Client: The target is an OmpA family protein from Fibrobacter: MRVGRDFKGGLYSVVVTDSVITLRSNAFEQGSACLNPSVKKALKQIAPILAKKMKDFPNISVQFEGHTDAASVMGISTDVSKNCAVYDDNYSLSAGRAREARKALLNTVKGDKSISRRISVVGYGPDHLKNPHNPRADENRRVEIRLVARDAF

The starting nanobody, numbered sequentially, is: QVQLVESGGGLVQAGGSLRLSCAASGFTSRISATHWYRQAPGKEREWVAAISRSGGYTHYADSVKGRFTISRDNAKNTVYLQMNSLKPEDTAVYYCNVKLMRSLLEVATYWGQGTQVTVSS

Backbone model:
């Protein structure tokens, strides 16, 4: 499933594979943790799908994993209204982006603590580059949404 | 070919107990969950309980909490529903249901044929 293609006919901003949902760098407003409106809408459409999986599989949780490229963060954010998060490095920026994505997804299931308590956020900064041969490539900047099984088979 | 065979249903007096079994065969999915559903005459099918493949995670409908226990024996590929303190409103056809996660967006679902539980007052 692919959603949130930018208006200029570029890459999809939300990509769903067999194992992970990826929010690419164009899912966020440039230089911030703010989600584009089309991505917020896509996450609201994905929310009931994930909620059903969590209800169907009692050992499954969901993790929002934030990632940056290797470049240092330019411009510290102290103003949530401008940048949707407070951050001063790649770890806080990536955590902020992951948290904003979680927030947008949870708007559909607001008030359901059995779901929200099983959805976590982590900011990895640049520690898990998608393309380690080009540490500044756009593809390194992403949020991955992953299902995690809490017990062995 | 996934096959589910329920057993253990029957007629029992209120306050009594029954143990339902669901024997499964024919699947090797790494992520699965087994559920019990029930359907009383004239009502929609309702969810009763769920158990993870390991047996470590269980959930129950509010109407059966404290009275029903779901468990599994992985050596026998069998899931059990122990039903205690049975009430006439527990009368229903009970269905075993297995869900297999094939991918993030695809779940395969399998149903047994059901076993009748009748609770007399």
């Amino acid at each position: 499933m692919r959603v949130g293609r930018d208006f200029k006919g570029g890459l999809y901003s939300v990509v769903v594979t067999d194992s992970v949902i990826t929010l690419r760098s164009n899912a966020f407003e440039q230089g911030s943790a703010c989600l584009n409106p089309s991505v917020k809408k896509a996450l609201k459409q994905i929310a009931p799908i994930l909620a059903k999986k969590m209800k169907d599989f009692p050992n499954i949780s969901v993790q929002f994993e934030g990632h940056t490229d290797a470049a240092s963060v330019m411009g510290i954010s102290t103003d949530v209204s401008k940048n949707c998060a407070v951050y001063d490095d790649n770890y806080s920026l990536s955590a902020g982006r992951a948290r904003e994505a979680r927030k947008a997804l949870l708007n559909t299931v607001k008030g359901d603590k059995s779901i929200s308590r099983r959805i976590s956020v982590v900011g990895y900064g640049p520690d898990h580059l998608k393309n380690p041969h080009n540490p500044r490539a756009d593809e390194n900047r992403r949020v991955e949404i992953r299902l995690v099984a809490r017990d062995a088979f | 070919q996934v096959q589910l065979v329920e057993s253990g249903g029957g007629l029992v007096q209120a306050g009594g107990s029954l143990r339902l079994s669901c024997a499964a065969s024919g699947f090797t999915s790494r992520i699965s969950a087994t559920h019990w559903y029930r359907q009383a005459p004239g009502k929609e099918r309702e969810w009763v309980a769920a158990i993870s493949r390991s047996g470590g995670y269980t959930h129950y409908a509010d109407s059966v909490k404290g009275r029903f226990t779901i468990s599994r024996d992985n050596a026998k590929n069998t899931v059990y529903l122990q039903m205690n303190s049975l009430k006439p409103e527990d009368t229903a056809v009970y269905y075993c249901n297995v869900k297999l996660m094939r991918s993030l967006l695809e779940v395969a679902t399998y149903w047994g044929q059901g076993t009748q539980v009748t609770v007399s007052s």

Consultant: Every structure and binding outcome here is predicted rather than measured.

Client: What do the nanobody swaps I31G, H35R and S54I do? Ile31 touches target Phe57 and Phe153, while His35 and Ser54 hydrogen-bond to the target's Asp56 backbone and Asp151, respectively.

Consultant: Predicted affinity decreases sharply, and no reliable pose emerges. Losing packing and two polar partners together may be responsible.

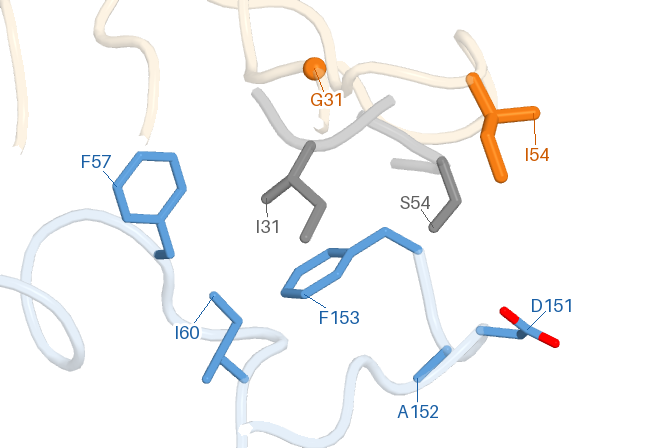
S54I and I31G near target Phe57, Asp151 and Phe153, with old side chains gray, new ones orange and target residues blue. Only one of the repeated predictions is pictured each time, with dashes for its possible hydrogen bonds; the description keeps to bonds found in a majority of the models.

Client: And G56D with E106G? The old residues only graze target Asp151 and Lys53, respectively.

Consultant: The predicted effect is positive, making this the parent. Gly106's backbone hydrogen-bonds to target Lys53, plausibly outweighing repulsion between the new aspartate and target Asp151.

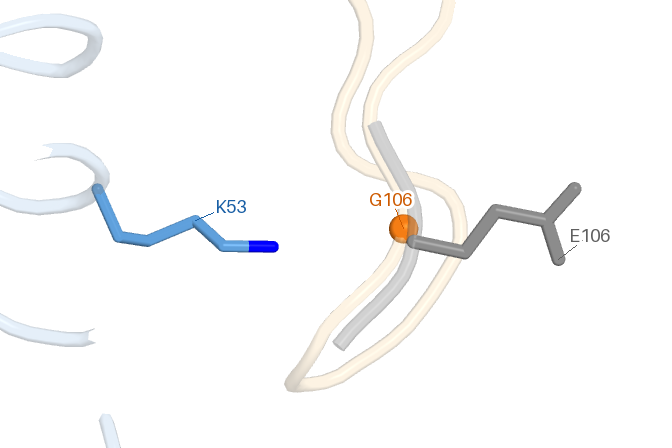
E106G beside target Lys53.

Client: How about I51M, Y57D and L100T? Tyr57 rests against target Pro58, Asn59, Arg150 and Asp151; the others hardly reach the target.

Consultant: This mutant is inferior by the score. Asp57 forms a salt bridge with target Arg150, but sits near the like-charged Asp151 and probably cannot replace the ring's broad packing.

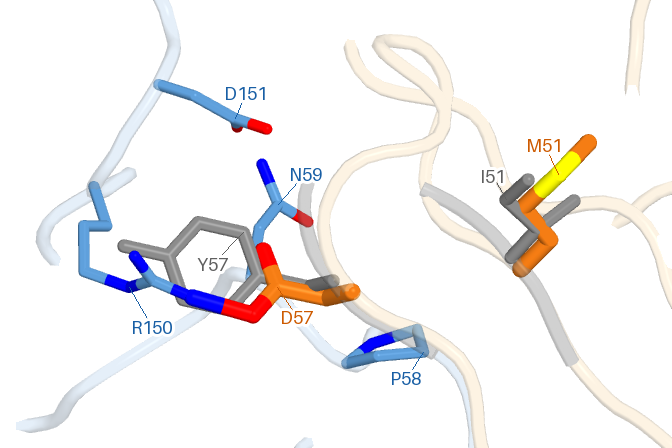
Y57D and I51M with target Pro58, Asn59, Arg150 and Asp151.

Client: What about Y57F with L104I? Leu104 lies against target Ser19, Val20, Ile21 and Leu147, its backbone bonding to Asp18 and Lys53.

Consultant: Predicted affinity is essentially unchanged, so the parent stays. Both positions keep their partners, with Ile104 adding packing against target Asp18. The tyrosine hydroxyl seems dispensable.

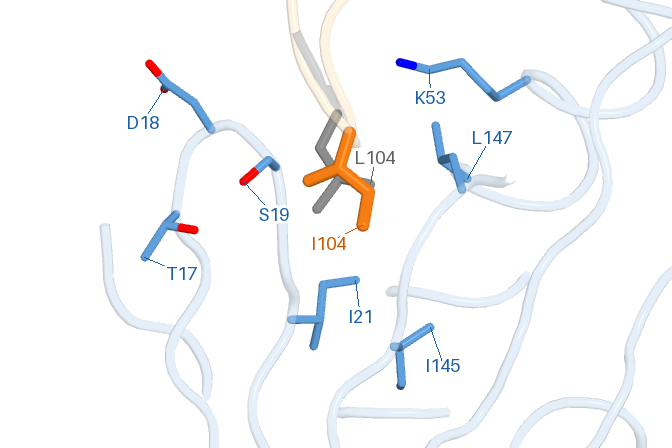
L104I near target Asp18, Ile21 and Leu147.

Client: Take H35Y, S52R and K99A. His35 holds target Asp56, Ser52 hydrogen-bonds to target Asp151, and Lys99 contacts target Asp56 and Phe57.

Consultant: They are predicted to be severely damaging, leaving no trustworthy pose. Two larger side chains may crowd polar sites while alanine removes packing.

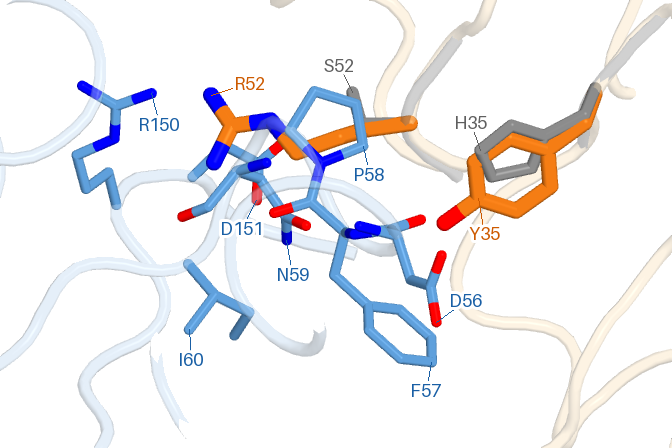
S52R and H35Y overlaid on the parent's pose near target Asp56, Asn59 and Asp151.

Client: And H35K, K99N and M101A? His35 and Lys99 meet target Asp56, while Met101 nestles among target Lys53, Phe57, Ile60 and Leu147.

Consultant: The predicted effect is strongly negative, with placement again uncertain. Alanine probably leaves that largely hydrophobic site underfilled, though any of the swaps could contribute.

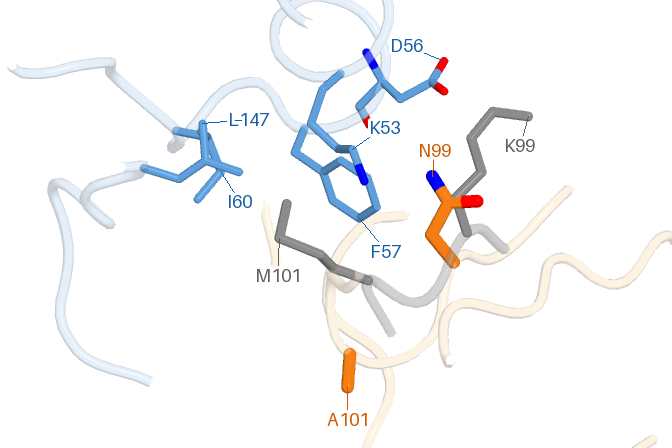
M101A and K99N overlaid on the parent's pose near target Asp56, Phe57 and Leu147.

Client: Suppose Y57F and L104I return with V107T. Val107 leans on target Lys53 and Phe57.

Consultant: Predicted affinity increases, and all three carry forward. Thr107 hydrogen-bonds to target Lys53 and still contacts Phe57. Since the other two were neutral together, threonine likely makes the difference, adding a hydroxyl to a valine-like shape.

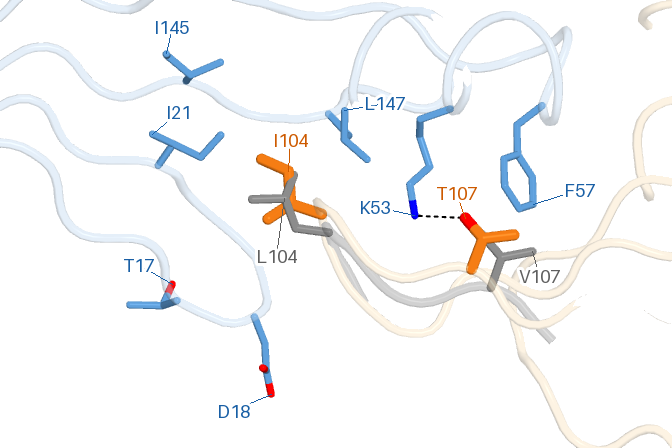
L104I and V107T with target Ile21, Lys53, Phe57 and Leu147.

Client: What of H35R, K99L and I104R? His35 and Lys99 contact target Asp56; Ile104 lies along target Asp18 to Ile21 and Leu147.

Consultant: By the score this mutant is far inferior, and its pose is unresolved. Arginine may suit Ile104's greasy surroundings poorly, but the other swaps confound that reading.

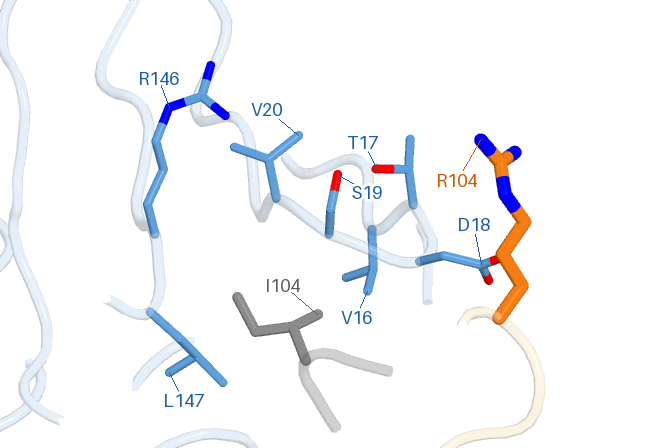
I104R overlaid on the parent's pose near target Asp18, Val20 and Leu147.

Client: How do I31D, L100E and R102V fare? Ile31 now contacts target Phe57, Leu100 merely brushes it, and Arg102 has no consistent partner.

Consultant: The combination is predicted to be advantageous and becomes the parent. Asp31 hydrogen-bonds to target Asn59 and touches Phe153, while the other two remain peripheral. That bond is a plausible cause, though not isolated.

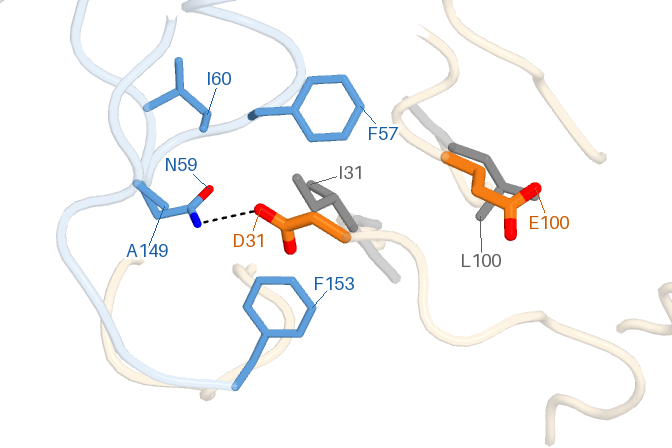
I31D and L100E with target Phe57, Asn59 and Phe153.

Client: Consider D31K, D56H and L105Y. Asp31 bonds to target Asn59, the nanobody's Asp56 neighbors target Asp151, and Leu105 touches target Val16, Ile49 and Leu50.

Consultant: Predicted affinity decreases. Lys31 loses the Asn59 bond, Tyr105 loses target Leu50, and the nanobody's Ser52 stops bonding to target Asp151. These losses apparently outweigh any relief of repulsion by His56.

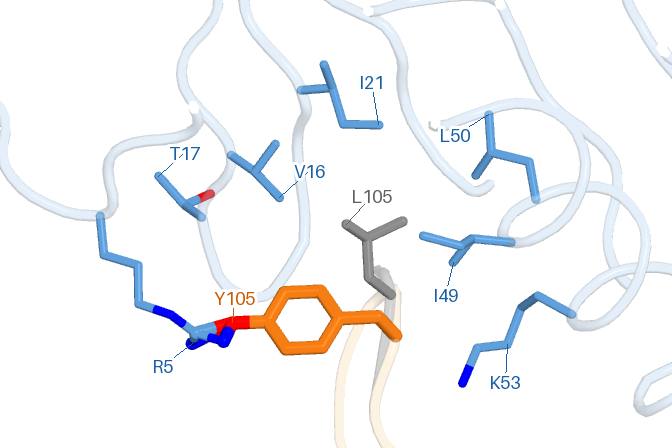
L105Y near target Val16, Ile49 and Leu50.

Client: And D31I with I104F, replacing the partners of target Asn59 and of the patch around Ile21?

Consultant: The predicted effect is negative. Ile31 trades the hydrogen bond for packing on target Phe57 and Ile60. Phe104 reaches target Leu50, Ile145 and Arg146, but the nanobody's Leu105 loses Ile49 and Leu50, suggesting that the ring displaces its neighbor.

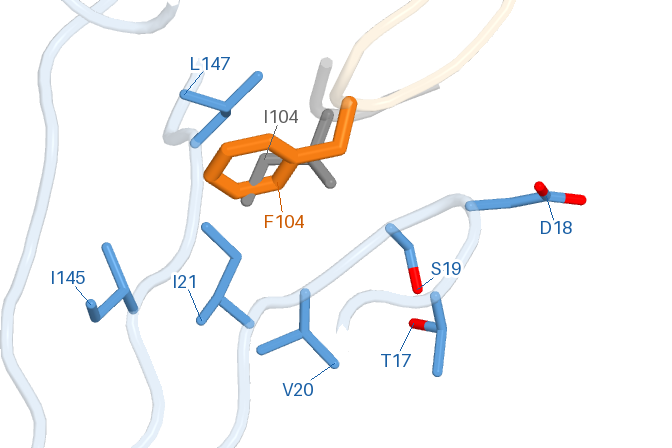
I104F near target Ile21, Ile145 and Leu147.

Client: What happens with S32N, G106R and T107S? Ser32 skims target Phe57; Gly106 and Thr107 hydrogen-bond to target Lys53.

Consultant: They are predicted to be tolerated, without gain, so the parent stands. Both bonds survive, probably because one uses the backbone and serine retains a hydroxyl for the other.

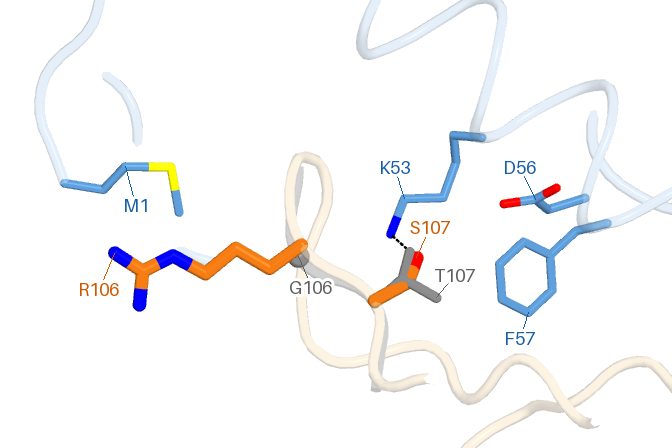
T107S and G106R with target Lys53 and Phe57.

Client: How about S52N, S54K and I104S? Both serines hydrogen-bond to target Asp151, and Ile104 covers target Val20, Ile21 and Leu147.

Consultant: Predicted affinity decreases steeply. Both Asp151 bonds vanish, as does the nanobody's Asp31 bond. Ser104 gains a bond to the target's Thr17 backbone but abandons the hydrophobic packing, so the interface likely weakens at both ends.

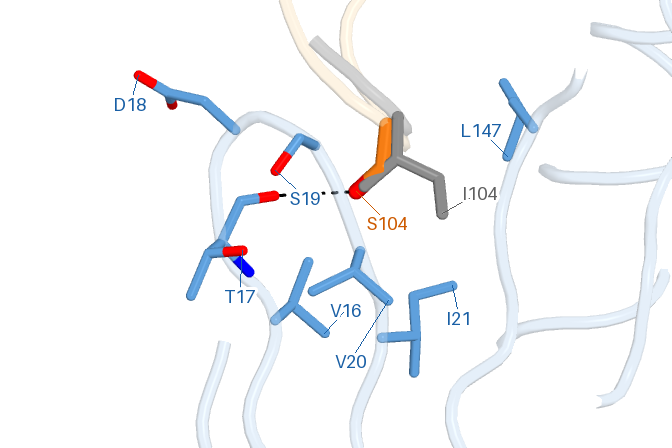
I104S near target Thr17, Ile21 and Leu147.

Client: And S32G, F57S and I104L? Ser32 is marginal, the nanobody's Phe57 spans target Pro58, Asn59, Arg150 and Asp151, and Ile104 adjoins target Ile21.

Consultant: The mutant is inferior by the score. Ser57 no longer reaches target Arg150 or Asp151, and the nanobody's Asp31 loses its partners. Leucine served comparably at 104 earlier, making the missing ring the likelier cause.

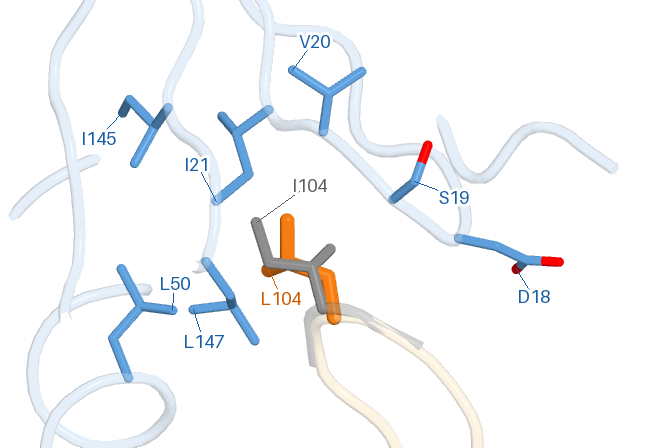
I104L near target Val20, Ile21 and Leu147.

Client: What about T28N with D56G? Thr28 has no stable contact, and the nanobody's Asp56 sits near target Asp151.

Consultant: The predicted effect is neutral, and the parent is kept. Gly56 hardly meets the target and Asn28 stays clear. This suggests that E106G drove the earlier gain, perhaps by removing glutamate, since arginine is also tolerated there.

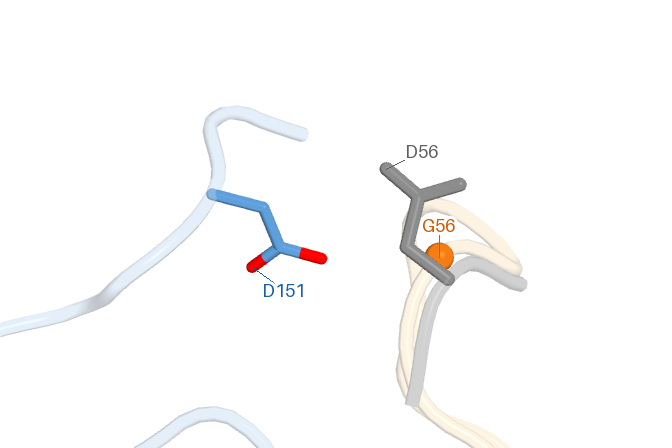
D56G beside target Asp151.

Client: And F57E, S103F and L105V? The nanobody's Phe57 lies against target Arg150 and Asp151, Ser103 contacts target Asp18 and Lys53, and Leu105 touches target Val16, Ile49 and Leu50.

Consultant: These are predicted to be highly damaging, with no dependable pose. Charge near target Asp151, bulk at 103 and shorter reach at 105 could each contribute.

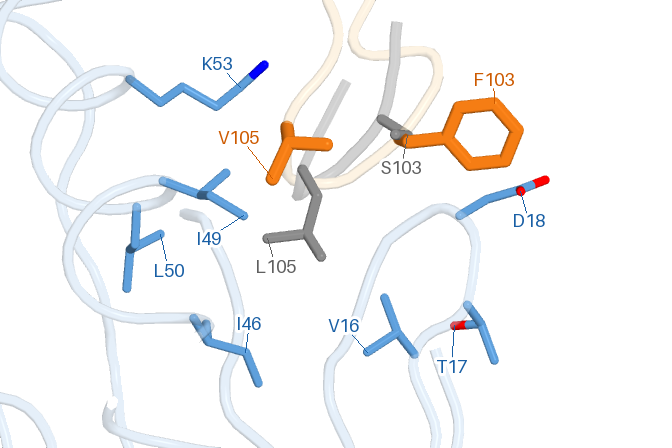
S103F and L105V overlaid on the parent's pose near target Val16, Asp18, Ile49 and Lys53.

Client: Which design comes out best?

Consultant: The one carrying I31D, G56D, Y57F, L100E, R102V, L104I, E106G and V107T is far superior to the start by the score, with a confidently modelled interface: QVQLVESGGGLVQAGGSLRLSCAASGFTSRDSATHWYRQAPGKEREWVAAISRSGDFTHYADSVKGRFTISRDNAKNTVYLQMNSLKPEDTAVYYCNVKEMVSILGTATYWGQGTQVTVSS

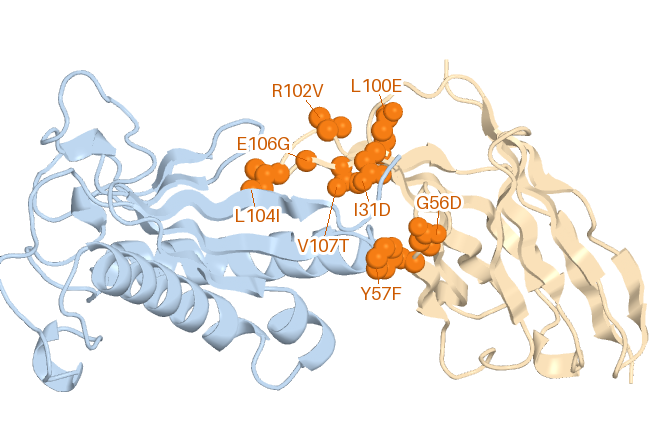
The final complex, with the target pale blue, the nanobody pale orange and changed side chains as orange spheres.

Client: What does this target want from a binder?

Consultant: The predictions favor hydrophobic CDR3 side chains: Met101 against target Phe57, Ile60 and Leu147, isoleucine or leucine at 104 against Val20 and Ile21, and Leu105 against Val16, Ile49 and Leu50. They also favor an aromatic ring at nanobody position 57.

Around these, they favor compact hydrogen-bonding residues: Asp31 for target Asn59, Ser52 and Ser54 for target Asp151, and threonine or serine at 107 for target Lys53. His35 and Lys99 are best left against target Asp56, as every mutant altering them loses a reliable pose.

They disfavor polar or acidic replacements for the ring at 57, polar residues at 104, and aromatic bulk at 104 or 105, although these lessons all come from combined swaps.